# Editing a minibinder against the Ras-binding domain of PI3Kα

The target is the Ras-binding domain of human phosphatidylinositol 4,5-bisphosphate 3-kinase catalytic subunit alpha (PI3Kα).

Target sequence: KGQIIVVIWVIVSPNNDKQKYTLKINHDCVPEQVIAEAIRKKTRSMLLSSEQLKLCVLEYQGKYILKVCGCDEYFLEKYPLSQYKYIRSCIMLGRMPNLMLMA

Starting 74-residue minibinder: SRRERRRRINRAYARIRNRIWRLIDEIDEDEEGDEEADEAREDEIDRLIESQRAHYEKHADLIDPRLLRARPDQ

Co-folded model of the target and the binder:
Amino acid sequence: KGQIIVVIWVIVSPNNDKQKYTLKINHDCVPEQVIAEAIRKKTRSMLLSSEQLKLCVLEYQGKYILKVCGCDEYFLEKYPLSQYKYIRSCIMLGRMPNLMLMA
Amino acid sequence: SRRERRRRINRAYARIRNRIWRLIDEIDEDEEGDEEADEAREDEIDRLIESQRAHYEKHADLIDPRLLRARPDQ
């Protein structure tokens, strides 16, 4: 089992600024788990309790979907990331996957 | 030699990849997080990702495909 690197872009209110988080994830992770890892990294400086972090992750998982940056390809199913065409294409072509959280 | 050049190209690619992975580890290990330092690390990761992409684009047919695949857990 192996890890890959993905870049996750998150839009931050109120200015619609984009924040970028670079993650090492297991290539077998499902989109829901990728969102969880992104949120853990996003909120690390907020020093949340374990329970606060769980609630934050659940909120984002319920409200947001992962999307490919720059096109209308969404990660709606619960497949391992390595099975998605975009991810396989990035690996084959030596490109870094760039994903974004969309409401 | 041709073989020696291929080795150098692959070592350079691997070096870029390893530095990106190390920077991610450094951010993850920074429990009490200096936000300014971690932001600088992310900026460096951005530069390295572009360097990696450019290196691959220039030398694609020489890059060992094993360097593109998922990396074993550590």

The site centres on target strands bearing I5, V7, W9 and T22. Target K20, K24, K41 and R44 supply positive charge, while the target's N-terminus and its I91–M96 segment offer further contacts.

Every structure and binding effect described here is computed rather than measured. Each round edits the best design so far and is judged against it.

## Round 1: I20→M and A70→T

Binder I20, in helix 1, grazes target I5, and binder loop residue A70 rests on target G2. Predicted binding is greatly reduced, and the edits are dropped. The binder can no longer be placed reliably, so contacts cannot show which edit is responsible.

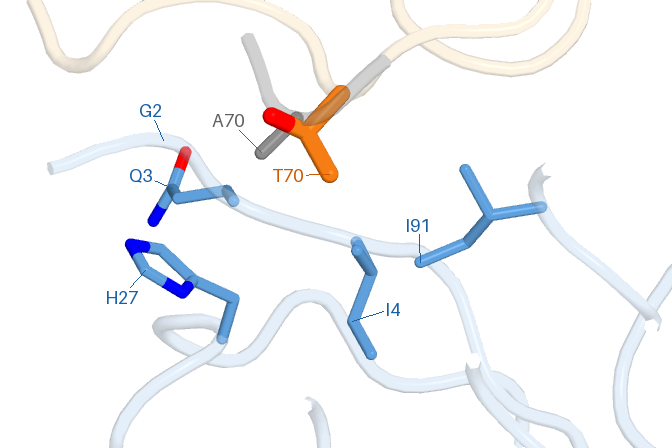
A70→T near target G2, I4 and H27, with the old side chain gray, the new one orange and target residues blue. Only one of the repeated predictions is pictured each time, with dashes for its possible hydrogen bonds; the text follows the consensus of the predictions, so the two can differ.

## Round 2: L68→W

Binder loop residue L68 lightly touches target I91, M92 and G94. The edit is predicted to impair binding severely and is discarded. Tryptophan reaches target I5 and G94–M96 and hydrogen-bonds to the backbone of target R95, but binder R71 loses its backbone pairing with target Q3. Fitting the large ring may displace the loop.

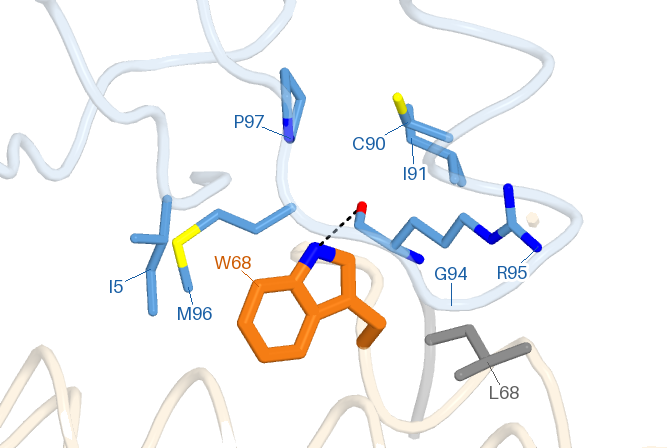
L68→W with target I5, G94, R95 and M96.

## Round 3: Q52→F and L68→I

Binder Q52, in helix 2, brushes target M96, while binder L68 skims target I91, M92 and G94. Predicted affinity decreases sharply, so the starting design stays. No dependable complex emerges to explain the loss.

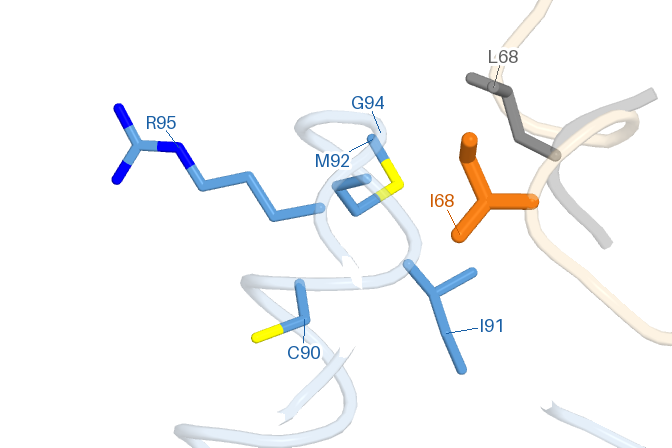
L68→I with target I91, M92 and G94.

## Round 4: W21→T, E35→Y and Q52→L

In binder helix 1, W21 lies across target Q3, I5 and K24. In helix 2, E35 hydrogen-bonds to target S45 and Q52 grazes target M96. The predicted effect is strongly negative, and none is kept. The binder's placement becomes uncertain. Losing the broad tryptophan ring is a plausible cause, though it is not isolated.

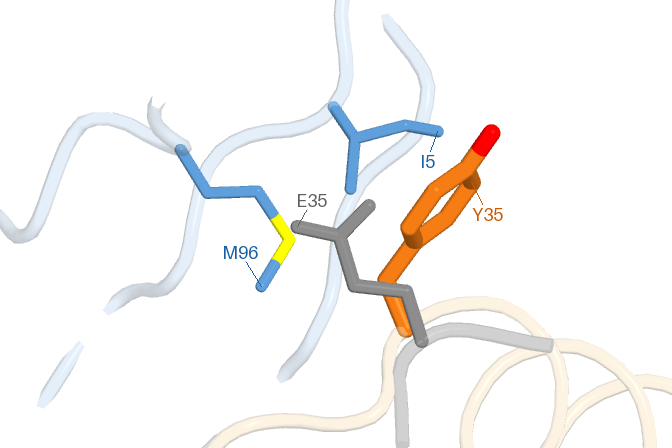
E35→Y with target I5 and M96, the old binder overlaid on the new pose.

## Round 5: Y56→F

Binder Y56, in helix 2, sits against target L93 and G94. Predicted binding is slightly improved, and F56 is carried forward. Phenylalanine keeps both contacts, suggesting that this nonpolar patch has little use for the hydroxyl.

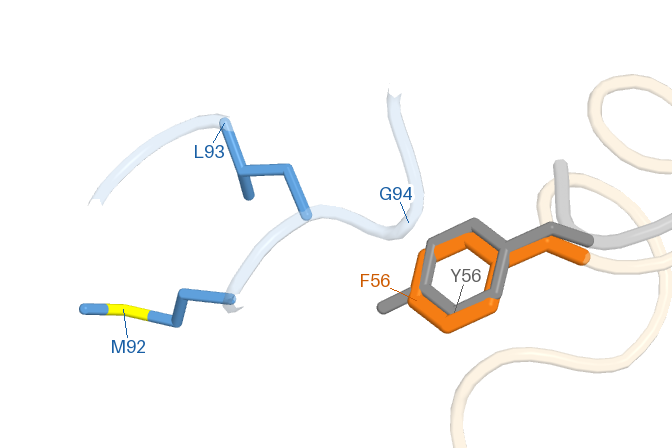
Y56→F with target M92, L93 and G94.

## Round 6: E39→Q and D46→S

In binder helix 2, E39 has no steady partner and D46 forms a salt bridge with target K20. The variant is predicted to bind more tightly, and both edits are kept. Q39 brushes target Q19, while S46 and the backbone of binder E42 hydrogen-bond to target K20. Removing two charges from an acidic helix may help it settle against the strand.

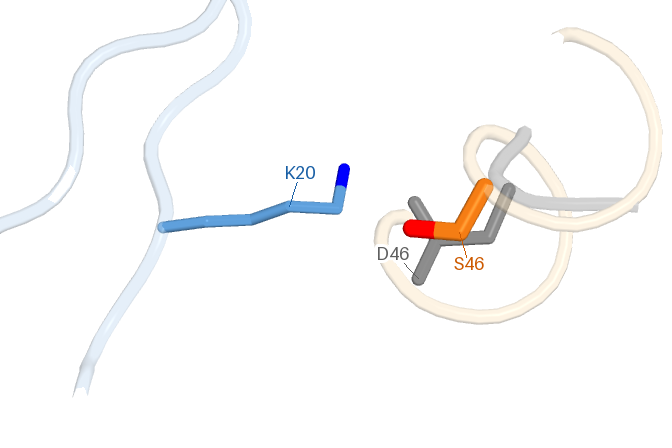
D46→S with target K20.

## Round 7: I24→L, I27→Y and S46→W

In binder helix 1, I24 contacts target I5, T22 and K24, and I27 meets target K41 while its backbone bonds to target R44. Binder S46 hydrogen-bonds to target K20. Predicted affinity increases, and all three edits are adopted.

L24 keeps the same partners, Y27 lies against target K41 and R44, and W46 covers target V7, W9, K20 and N98. Aromatic rings suit both nonpolar strand surfaces and the long stems of basic side chains, so added burial may explain the joint gain.

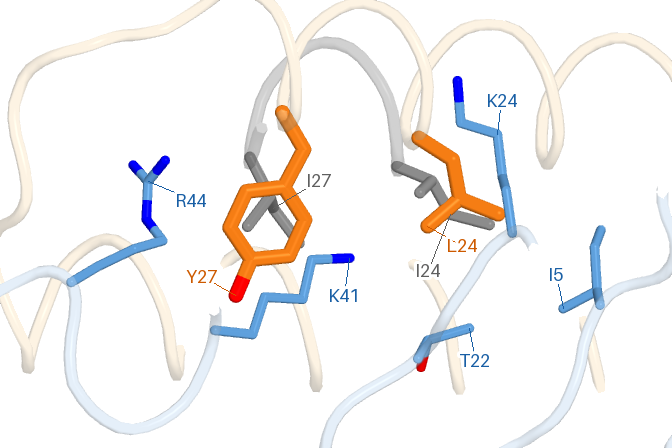
I24→L and I27→Y with target I5, T22, K24, K41 and R44.

## Round 8: Y13→H and W21→E

In binder helix 1, Y13 just reaches target G94, whereas W21 spans target Q3, I4, I5 and K24. Predicted binding is greatly reduced, and the pair is rejected. As in round 4, a design lacking W21 has no reliable placement. This suggests that the ring is an anchor, although other edits accompany its loss both times.

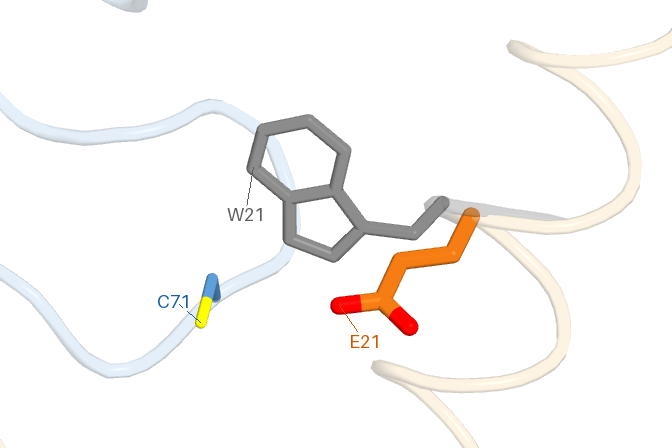
W21→E with target C71, the old binder overlaid on the new pose.

## Round 9: E31→P and A70→P

Both positions lie in binder loops, where E31 makes no lasting contact and A70 touches target G2. The predicted effect is slightly positive, and both prolines stay. P31 grazes target R44, and P70 nestles among target G2, I4 and H27. The wider contact or stiffer loops may account for the gain.

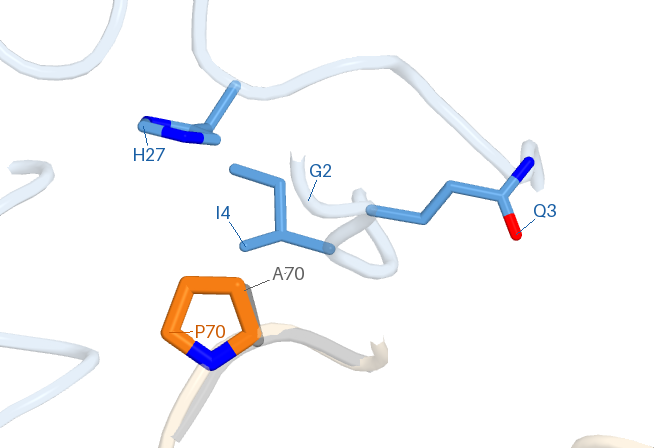
A70→P with target G2, Q3, I4 and H27.

## Round 10: R53→D and P70→S

Binder R53, in helix 2, lies along target R95 despite their like charges, and binder P70 contacts target G2, I4 and H27. The variant is predicted to bind far more weakly and is discarded. D53 only skims target G94 and R95, forming no salt bridge, and S70 contacts target Q3 instead of the proline's partners. Both smaller side chains probably give up useful packing.

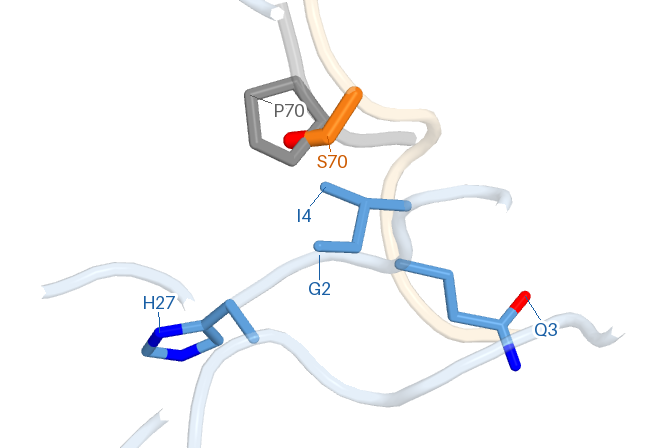
P70→S with target G2, Q3, I4 and H27.

## Round 11: L24→V and Y27→I

Binder L24 contacts target I5, T22 and K24, and binder Y27 rests on target K41 and R44. Predicted affinity decreases, so neither edit is kept. V24 retains only target T22, and I27 keeps its backbone bond to target R44 but no longer lies against it. These smaller, branched residues seem to lack the necessary reach.

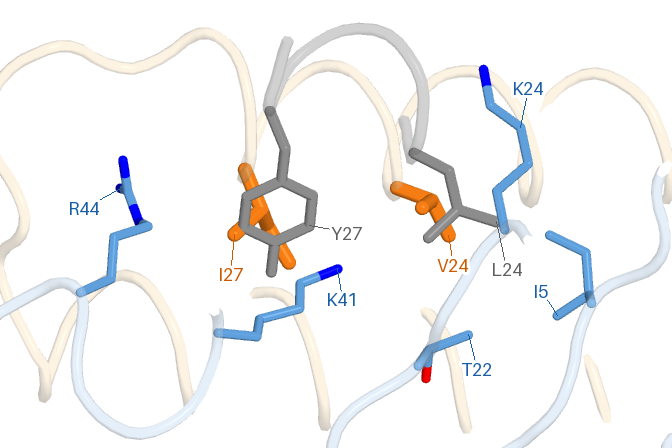
L24→V and Y27→I with target I5, T22, K24, K41 and R44.

## Round 12: Q39→T

Binder Q39 makes glancing contact with target Q19. Predicted binding is essentially unchanged, and Q39 stays. Threonine has no steady partner, which suggests that the glutamine's contact contributes little.

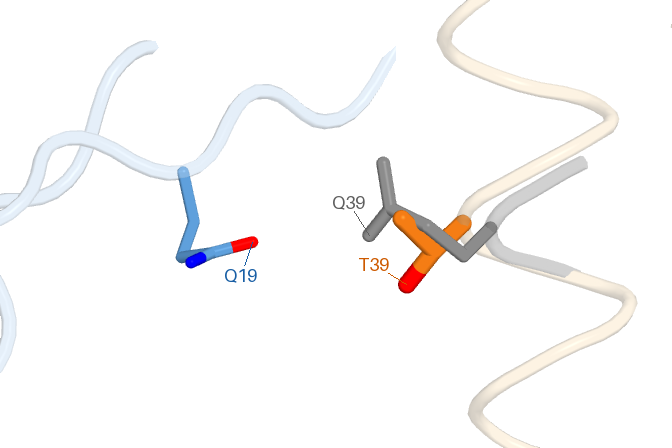
Q39→T with target Q19.

## Round 13: Y27→E and D73→S

Binder Y27 leans on target K41 and R44, while binder loop residue D73 pairs backbones with target K1. The predicted effect is about neutral, and the edits are not adopted. E27 forms a salt bridge with target K41. S73 keeps the pairing, adds a hydrogen bond to target K1 and touches target Q3. Either gain might offset the lost ring.

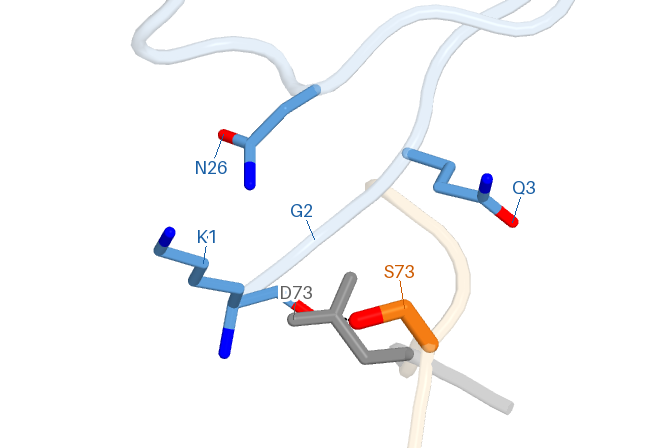
D73→S with target K1, G2, Q3 and N26.

## Round 14: Y27→M and R71→H

Binder Y27 covers target K41 and R44, and binder loop residue R71 bonds to target Q3 through both backbone and side chain. Together the edits are predicted to impair binding, and they are dropped. M27 loses the packing against target R44, and H71 keeps only the backbone bond. Either loss could matter.

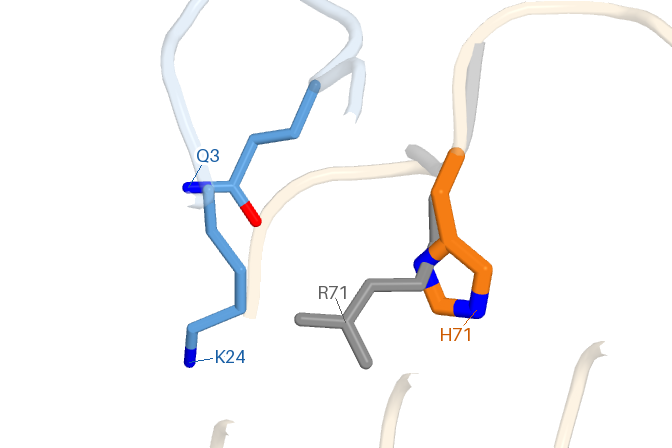
R71→H with target Q3 and K24.

## Round 15: E4→A and Y27→I

Binder E4, early in helix 1, has no steady target contact, whereas Y27 meets target K41 and R44. Predicted binding is reduced, leaving the best design so far in place. A4 also lacks a partner, and I27 retains just its backbone bond to target R44. The missing ring is the likelier cause.

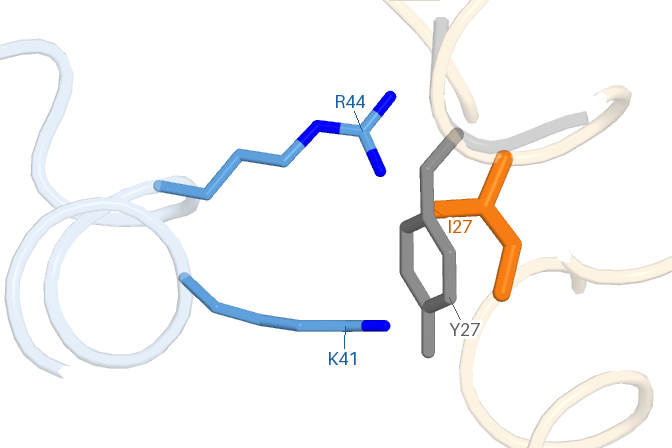
Y27→I with target K41 and R44.

## Round 16: N18→D and Y27→I

The same edit beside target K41 and R44 now accompanies one at binder N18, a helix 1 residue without a steady partner. Predicted affinity decreases, and the pair is rejected. D18 makes no lasting contact, and I27 again keeps only its backbone bond. A similar loss with different companion edits strengthens the case against isoleucine here.

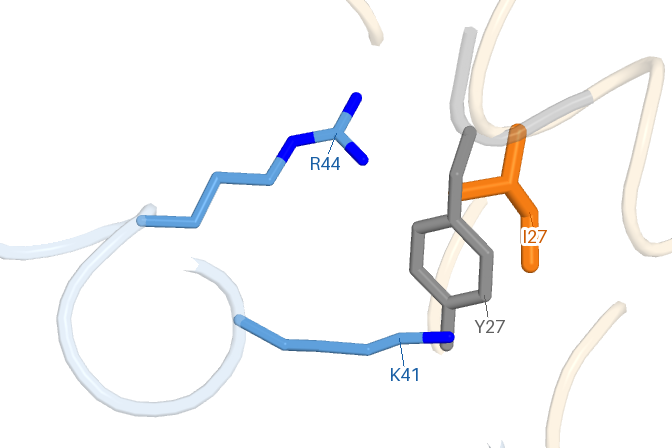
Y27→I beside target K41 and R44.

## Round 17: I20→S and D43→Q

Binder I20 grazes target I5, and binder D43, in helix 2, forms a salt bridge with target K20. The variant is predicted to bind about as tightly and is not kept. S20 still brushes target I5, while Q43 only skims target K20. The bridge may be dispensable, or offset by a new one between binder D28 and target K41.

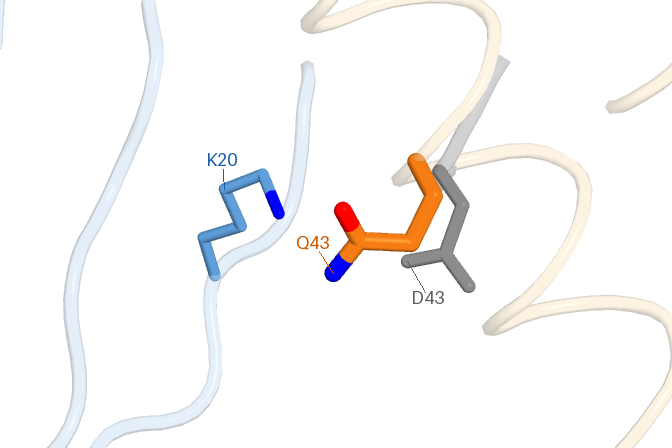
D43→Q with target K20.

## Round 18: W46→Y and R71→H

Binder W46 covers target V7, W9 and K20, and binder R71 hydrogen-bonds to target Q3. The predicted effect is negative, and both edits are discarded. Y46 keeps the tryptophan's partners, but H71 again loses the side-chain bond. This points tentatively to position 71.

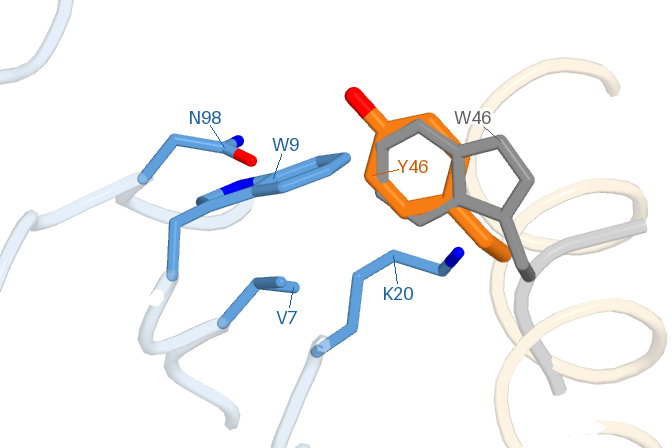
W46→Y with target V7, W9, K20 and N98.

## Round 19: W46→S

This edit removes the binder ring lying over target V7, W9 and K20. Predicted binding is roughly unchanged, and W46 stays. Serine restores a hydrogen bond to target K20, which may compensate for the lost packing. The gain in round 7 may therefore owe more to binder positions 24 and 27.

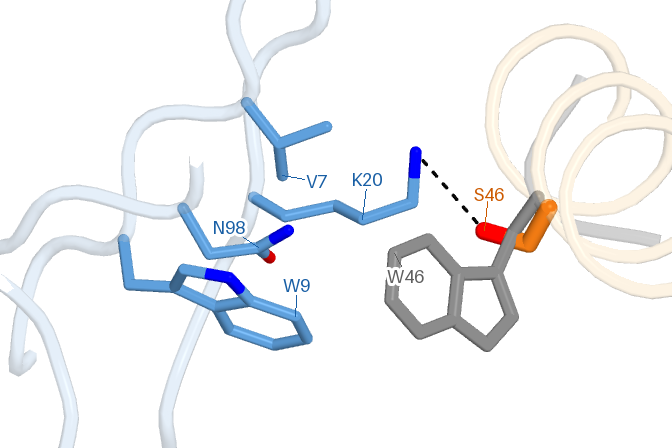
W46→S with target V7, W9, K20 and N98.

## The resulting design

The overall best design comes from round 9 and carries I24→L, I27→Y, E31→P, E39→Q, D46→W, Y56→F and A70→P. It is predicted to bind far more tightly than the start, with a confidently modelled interface.

Final sequence: SRRERRRRINRAYARIRNRIWRLLDEYDEDPEGDEEADQAREDEIWRLIESQRAHFEKHADLIDPRLLRPRPDQ

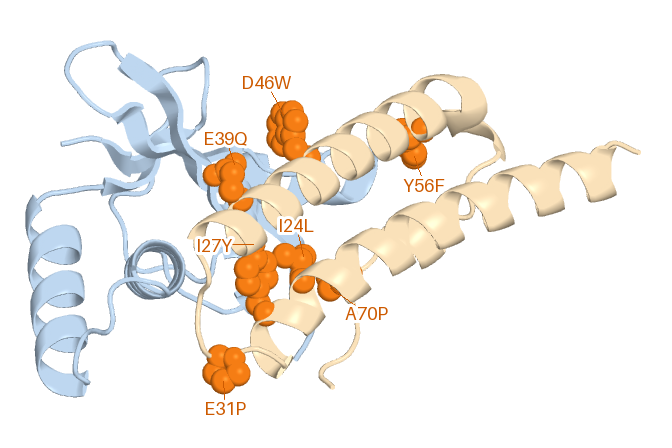
The final complex, with the target pale blue, the binder pale orange and side chains that differ from the start as orange spheres.

## What this target wants from a binder

The predictions favor broad side chains along binder helix 1: tryptophan at 21 and leucine at 24 over the strands around target I5, and tyrosine at 27 against target K41 and R44. Glutamate at 27 is tolerated alongside D73→S. Acidic binder residues D25, D28, D38 and E42 complement the target's lysines and R44.

Elsewhere on the binder, the favored designs have phenylalanine at 56 against target L93, proline at 70 near target G2, and arginines at 53 and 71 reaching target R95 and Q3, respectively. Position 46 accepts either tryptophan or serine, and position 39 either glutamine or threonine.

The predictions disfavor tryptophan at binder position 68. They also argue against threonine or glutamate at 21, smaller branched residues at 24 and 27, short polar residues at 53 and 70, and histidine at 71, although these lessons rest on combined edits and are less certain.